Nanobody substitutions against a DUF2171 domain-containing protein

The starting design was a nanobody modelled with all three CDR loops against a DUF2171 domain-containing protein from Sphingomonadaceae. All structures and binding outcomes here were computed, not measured.

Target: MSIATINLGDRVRDKITGVEGIVIGITDWLTACRHIGVKREGVDKDGKPWEMMWFDEPNVTVIQPGVYAPAQPDPATGLKAGGPIPNGR

Starting nanobody: QVQLVESGGGLVQAGGTLKLSCAASGSISSFFWMAWYRQAPGKQRELVASITITDSTYYADSVKGRFTISKDNAENTLYLRMNSLKPEDTAVYYCKALGLRGYREIDYWGQGTQVTVSS

Predicted structure:
């Protein structure tokens, strides 16, 4: 059985937790499976965005490919939106 | 890197209307979430309204039915239309956006715009 390729911007579901969202990150590890960073769509009951969650690639299924396009360089600065992030809110 | 700059604040009589703008120096189409917050003197900053990349909206109960959040991806601008303004709406209004960079989340804040509603 082949594993469908998971790409940034896909809508996916983690079959262990049932969480659905958009793939915003994919991390390769030397000695572990790939991790899939998922941002749930919508907001919680207080209007706040859901926190990003990370799942093991084998447990993640693509629901709909290409829902959200990957970030593109800003024409004015040549930088992608969202660059390296200091930890803060 | 994105800068957010609010405008459209000012003095208005109760019952009046204002439209706030938050201009981004970069594309807003990559933000999963943008919001307006406000802070009245002596109070904590509170969420007023938010909008997601898929246009889902949220409003605090105190503004529901009077305020409308929207965004224009082509103009890279977030808006807040405030109708039926009350003295209680007097505050500094801040724009916020949540940036997503790989596995990290980053908050961008504007410097704020003053809204004053006279009775």

Numbering runs sequentially along each chain, not by an antibody scheme. The binder's Trp33 and Ser50 hydrogen-bonded to the backbone of Gly47, in a target loop spanning Glu41 to Trp50. Binder Ile53 lay against target Tyr68, and binder Glu105 formed a salt bridge with target Lys39. Each mutant was made from, and compared with, the best design so far.

R101L/I106M was predicted to bind about as well as the start and was not kept. In CDR3, leucine lost Arg101's hydrogen bond to the backbone of target Gly83 and its packing on target Ile85. Position 106 made no steady contact before or after.

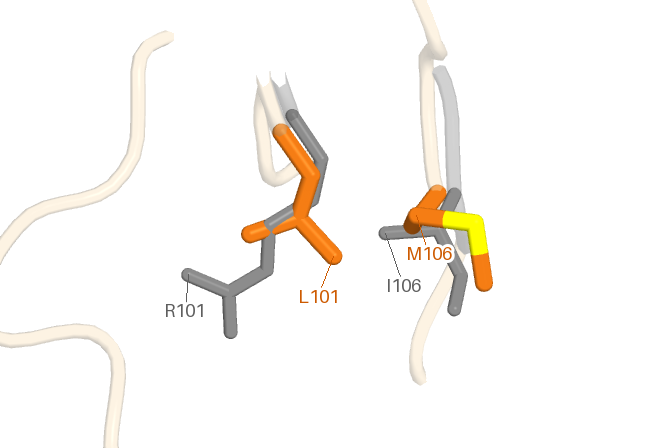
R101L/I106M with the old binder laid onto the new pose and no target residue near enough to draw; close-ups show old side chains gray, new ones orange and target residues blue. Only one of the repeated predictions is pictured each time, with dashes for its possible hydrogen bonds; the text counts only contacts that most of the models share.

R101T/I106K was expected to make little difference and was set aside. Threonine also gave up the arginine's contacts, and Lys106 found no steady partner, suggesting that neither position contributed much.

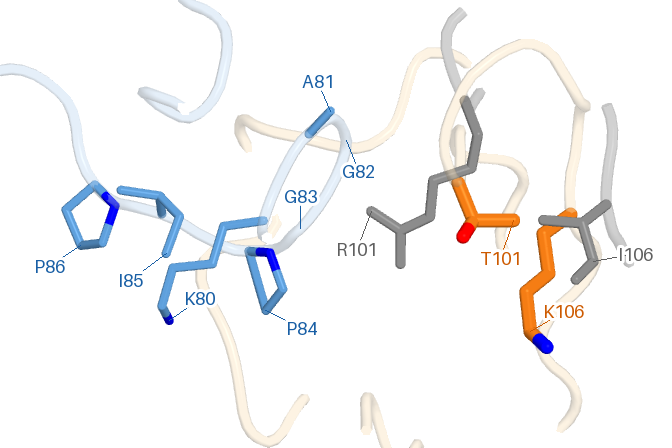
R101T/I106K beside target Lys80 to Pro86.

T52D/Y58W was predicted to bind better and became the best design so far. In CDR2, Asp52 kept threonine's packing on target Gly42 and added a hydrogen bond to its backbone. Trp58 lay on target Asp46 and Gly47 as tyrosine had, and also bonded to the backbone of Lys45. The loop's exposed backbone plausibly suited these polar groups, though their contributions were not separated.

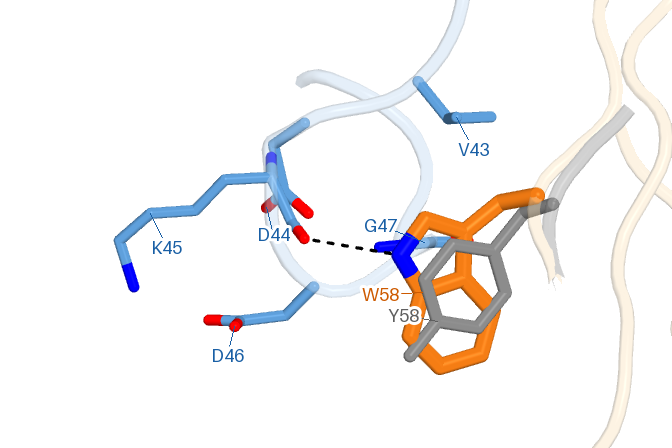
Y58W beside target Val43 to Gly47.

S56T/W58Y was expected to hurt and was dropped. Binder Ser56 had only grazed target Gly42, and restoring tyrosine removed the indole that bonded to target Lys45. The mutant could not be placed reliably, leaving the cause uncertain.

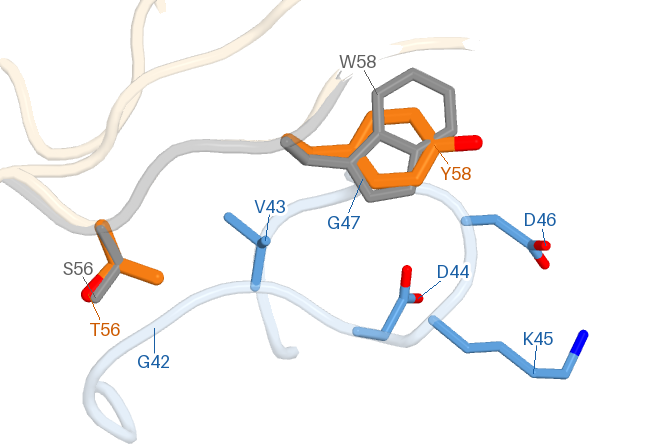
S56T/W58Y laid onto the earlier design's pose, with target Gly42 to Gly47.

T54V/Y108H was predicted to bind worse and was discarded. Thr54 in CDR2 had packed on target Glu41 and Tyr68, whereas valine, similar in shape but without a hydroxyl, merely brushed Glu41 and Val67. Position 108 stayed out of steady contact. Binder Trp33 and Ser50 both lost their bonds to target Gly47, which may explain the decline.

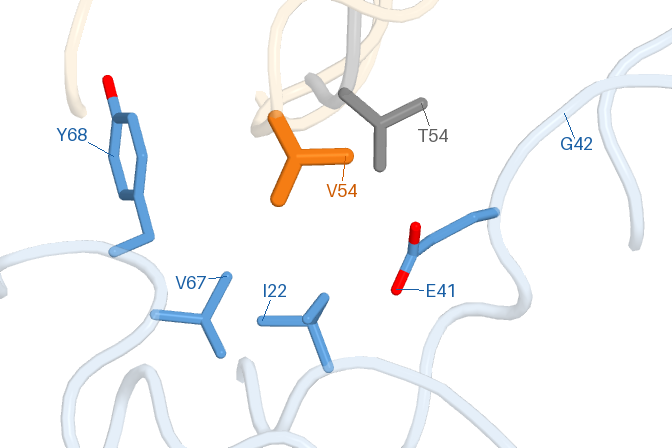
T54V with target Ile22, Glu41, Gly42, Val67 and Tyr68.

I53S/L98T left predicted binding essentially unchanged and was not kept. The smaller Ser53 hardly reached target Tyr68, and Thr98 in CDR3 lost leucine's contact with target Pro49. New packing in the shifted pose, including binder Phe32 on that proline, may have compensated.

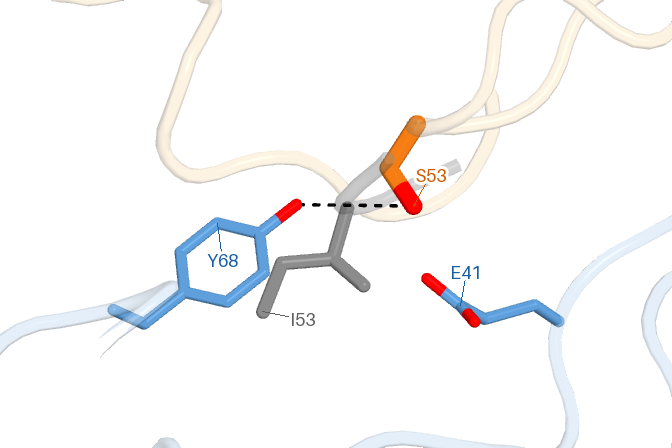
I53S near target Glu41 and Tyr68.

I53Y/S56T was expected to help and was carried forward. Where isoleucine had touched only target Tyr68, Tyr53 spread across Ile22, Lys39, Glu41, Tyr68 and Pro84 and hydrogen-bonded to the backbone of Lys39. Thr56 sat more firmly on target Gly42. A ring with a polar tip seemed suited to this mixed hydrophobic and charged patch, although neither substitution was tested alone.

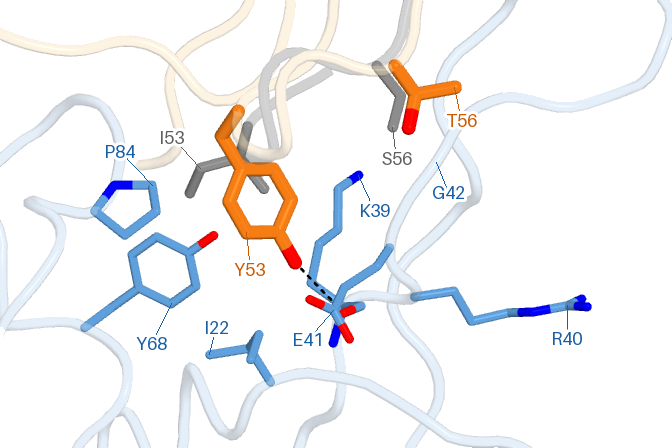
I53Y/S56T with target Ile22, Lys39 to Gly42, Tyr68 and Pro84.

With S29Y/S30K, predicted binding stayed level, and the mutant was set aside. In CDR1, Tyr29 just reached target Gly82, where serine had made no steady contact. Lys30 replaced a backbone hydrogen bond to target Gly83 with packing, apparently an even trade.

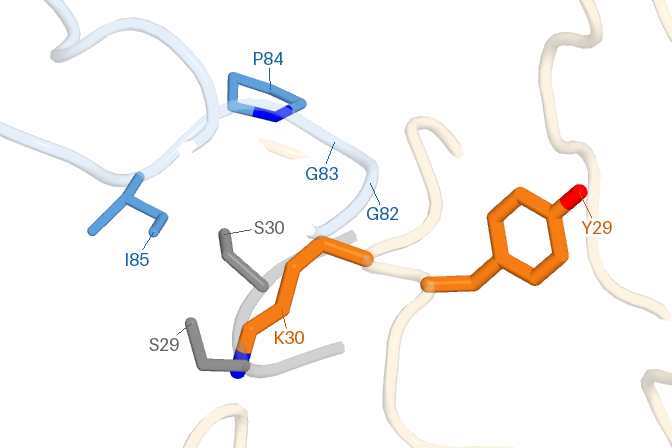
S29Y/S30K beside target Gly82 to Ile85.

S50N/T54F was predicted to bind far worse and was dropped. Asn50 retained serine's bond to target Gly47, and Phe54 extended threonine's contact with target Glu41 to Ile22 and Tyr68. However, the pose moved, and binder Trp33 lost its hold on target Gly47 and Lys48. The added bulk may have displaced the binder from the loop.

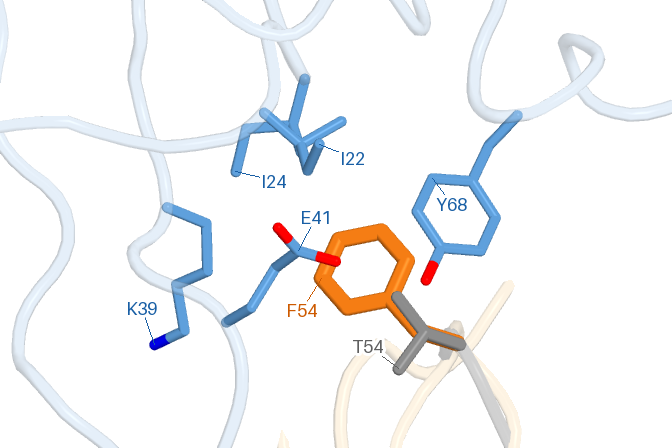
T54F with target Ile22, Lys39, Glu41 and Tyr68, the old binder laid onto the new pose.

S30I/G99N was predicted to bind better and became the best design so far. Ile30 exchanged serine's backbone bond to target Gly83 for packing on Pro84, a reasonable nonpolar match. Asn99 in CDR3 lightly touched target Tyr68, Ala81 and Gly82, where glycine had no steady contact. As the pose adjusted, binder Tyr53 gained a hydrogen bond to target Glu41 and binder Phe32 reached target Tyr68, so the benefit may have been partly indirect.

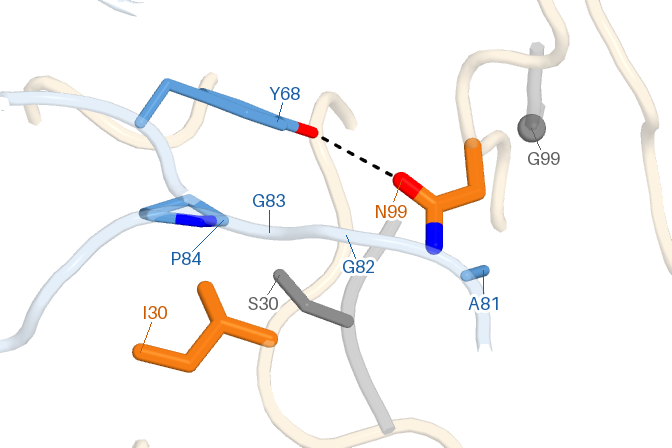
S30I/G99N with target Tyr68 and Ala81 to Pro84.

S50F/L98V was expected to hurt greatly and was discarded. Phe50, lacking serine's hydroxyl, lost the bond to target Gly47 and packed on Gly42 and Val43 instead. Val98 lost a faint contact with target Pro49. Binder Trp33 again let go of target Gly47 and Lys48, suggesting too little room for a ring at position 50.

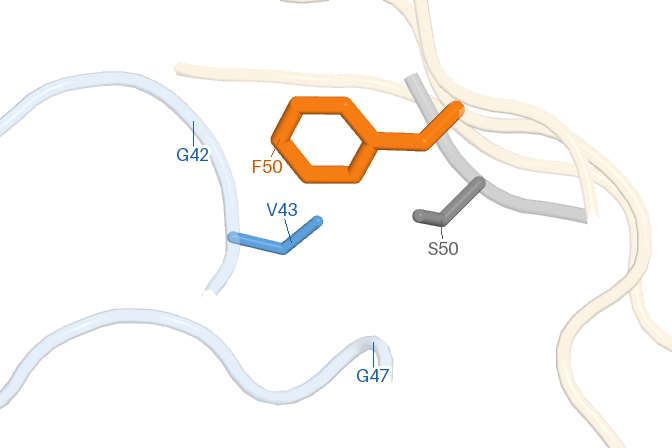
S50F with target Gly42, Val43 and Gly47.

For I30Y/L100K the prediction was worse binding, and it was not kept. Tyr30 left target Pro84 for Ala81 to Gly83 and Ile85. In CDR3, Lys100 touched target Met52 rather than Lys39, where leucine had packed, possibly because like charges repel. Binder Tyr53 also lost target Glu41.

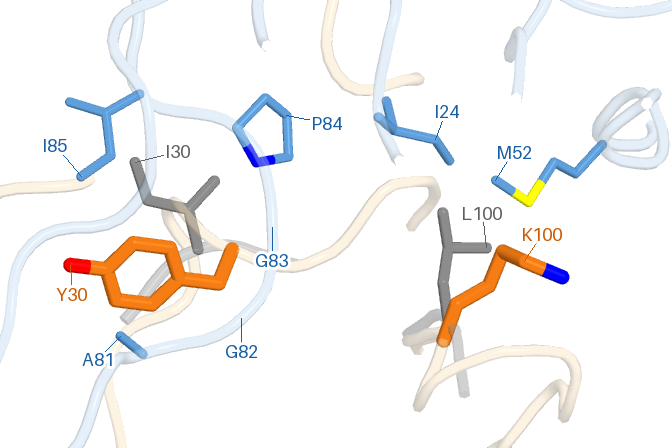
I30Y/L100K with target Ile24, Met52 and Ala81 to Ile85, the old binder laid onto the new pose.

F31Y/L100F was expected to hurt and was dropped. Tyr31 in CDR1 lost phenylalanine's slight contact with target Pro84, while Phe100 added target Ile24 and Met52 to leucine's contact with Lys39. The wider packing apparently did not repay the loss of binder Glu105's salt bridge and binder Tyr53's bond to target Glu41.

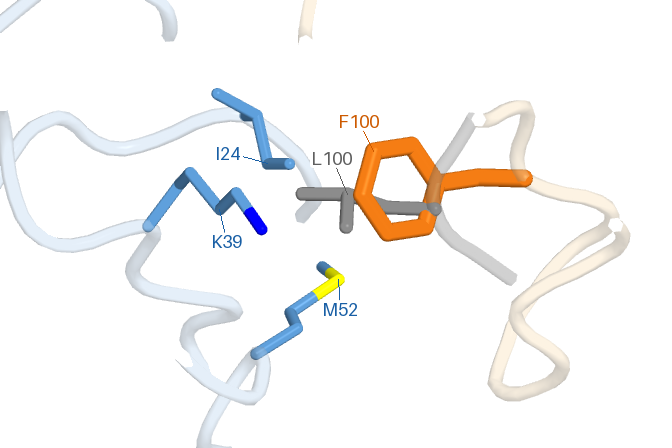
L100F with target Ile24, Lys39 and Met52, the old binder laid onto the new pose.

I30W/W58N was predicted to bind far worse and was discarded. Trp30 abandoned target Pro84 for Gln72, Ala81 and Gly82, with a backbone hydrogen bond to Tyr68. Asn58 touched only target Val43, giving up tryptophan's hold on Lys45 to Gly47. Binder Trp33 and Ser50 lost their bonds to target Gly47 too, so the ring at position 58 may have steadied that grip.

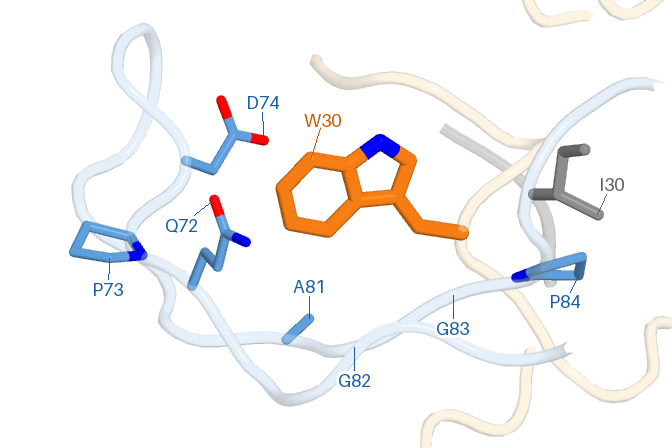
I30W with target Gln72 to Asp74 and Ala81 to Pro84.

Y53S/T56L was expected to hurt badly and was not kept. Ser53 only grazed target Tyr68, losing tyrosine's broad packing and its bond to target Glu41. Leu56 still packed on target Gly42 as threonine had, making the missing ring the likelier cause.

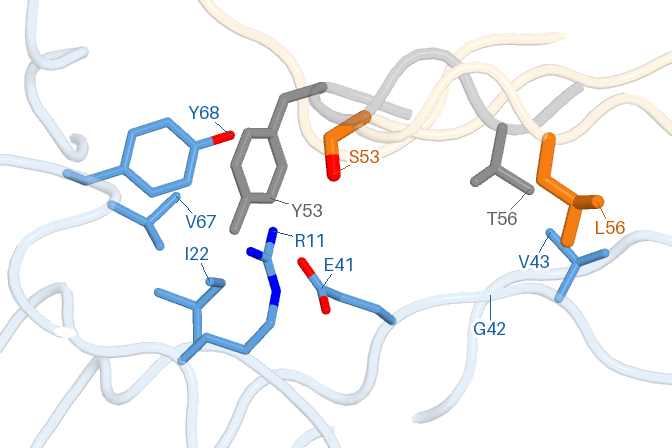
Y53S/T56L with target Ile22, Glu41 to Val43, Val67 and Tyr68.

W58Y/Y103S was predicted to bind about equally well and was not adopted. Tyr58 lost the bond to target Lys45 but still covered Asp46 and Gly47. Position 103 in CDR3 remained marginal, with serine brushing target Ile24 as well as Met52. Here an aromatic ring at position 58 seemed sufficient, unlike in S56T/W58Y, a difference the contacts did not explain.

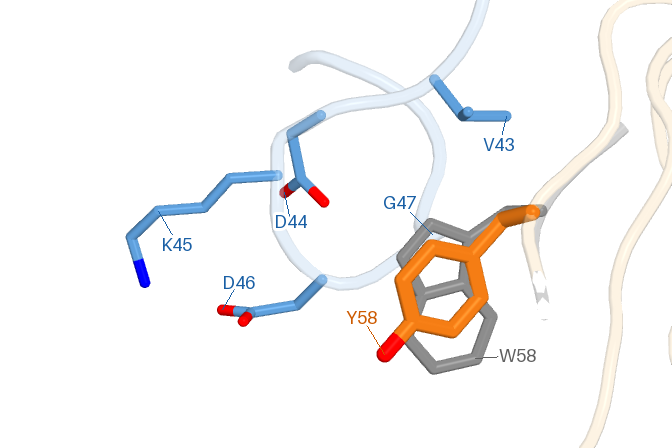
W58Y beside target Val43 to Gly47.

The best design overall carried S30I/T52D/I53Y/S56T/Y58W/G99N. It was predicted to bind far better than the start, with moderate confidence in the modelled interface.

Final nanobody: QVQLVESGGGLVQAGGTLKLSCAASGSISIFFWMAWYRQAPGKQRELVASIDYTDTTWYADSVKGRFTISKDNAENTLYLRMNSLKPEDTAVYYCKALNLRGYREIDYWGQGTQVTVSS

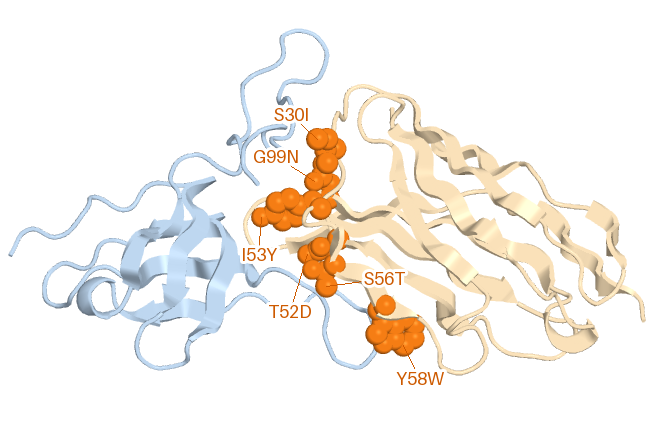
The final complex, with the target pale blue, the binder pale orange and side chains that differ from the start as orange spheres.

Against this target, the predictions favored a grip on the loop backbone: binder Trp33 and a small Ser50 bonding to target Gly47, Asp52 bonding to target Gly42, and an aromatic residue at binder position 58 covering target Asp46 and Gly47. They also favored binder Tyr53 across target Ile22, Glu41, Tyr68 and Pro84, threonines at binder positions 54 and 56, Ile30 on target Pro84, and binder Leu100 and Glu105 against target Lys39.

On the evidence of paired substitutions, they disfavored larger residues at binder position 50, valine or phenylalanine at 54, aromatics at 30, lysine or phenylalanine at 100, and replacing the ring at 53 or 58 with a small side chain. Every mutant seen to lose the bond from binder Trp33 to target Gly47 was predicted to bind worse, whatever packing it gained.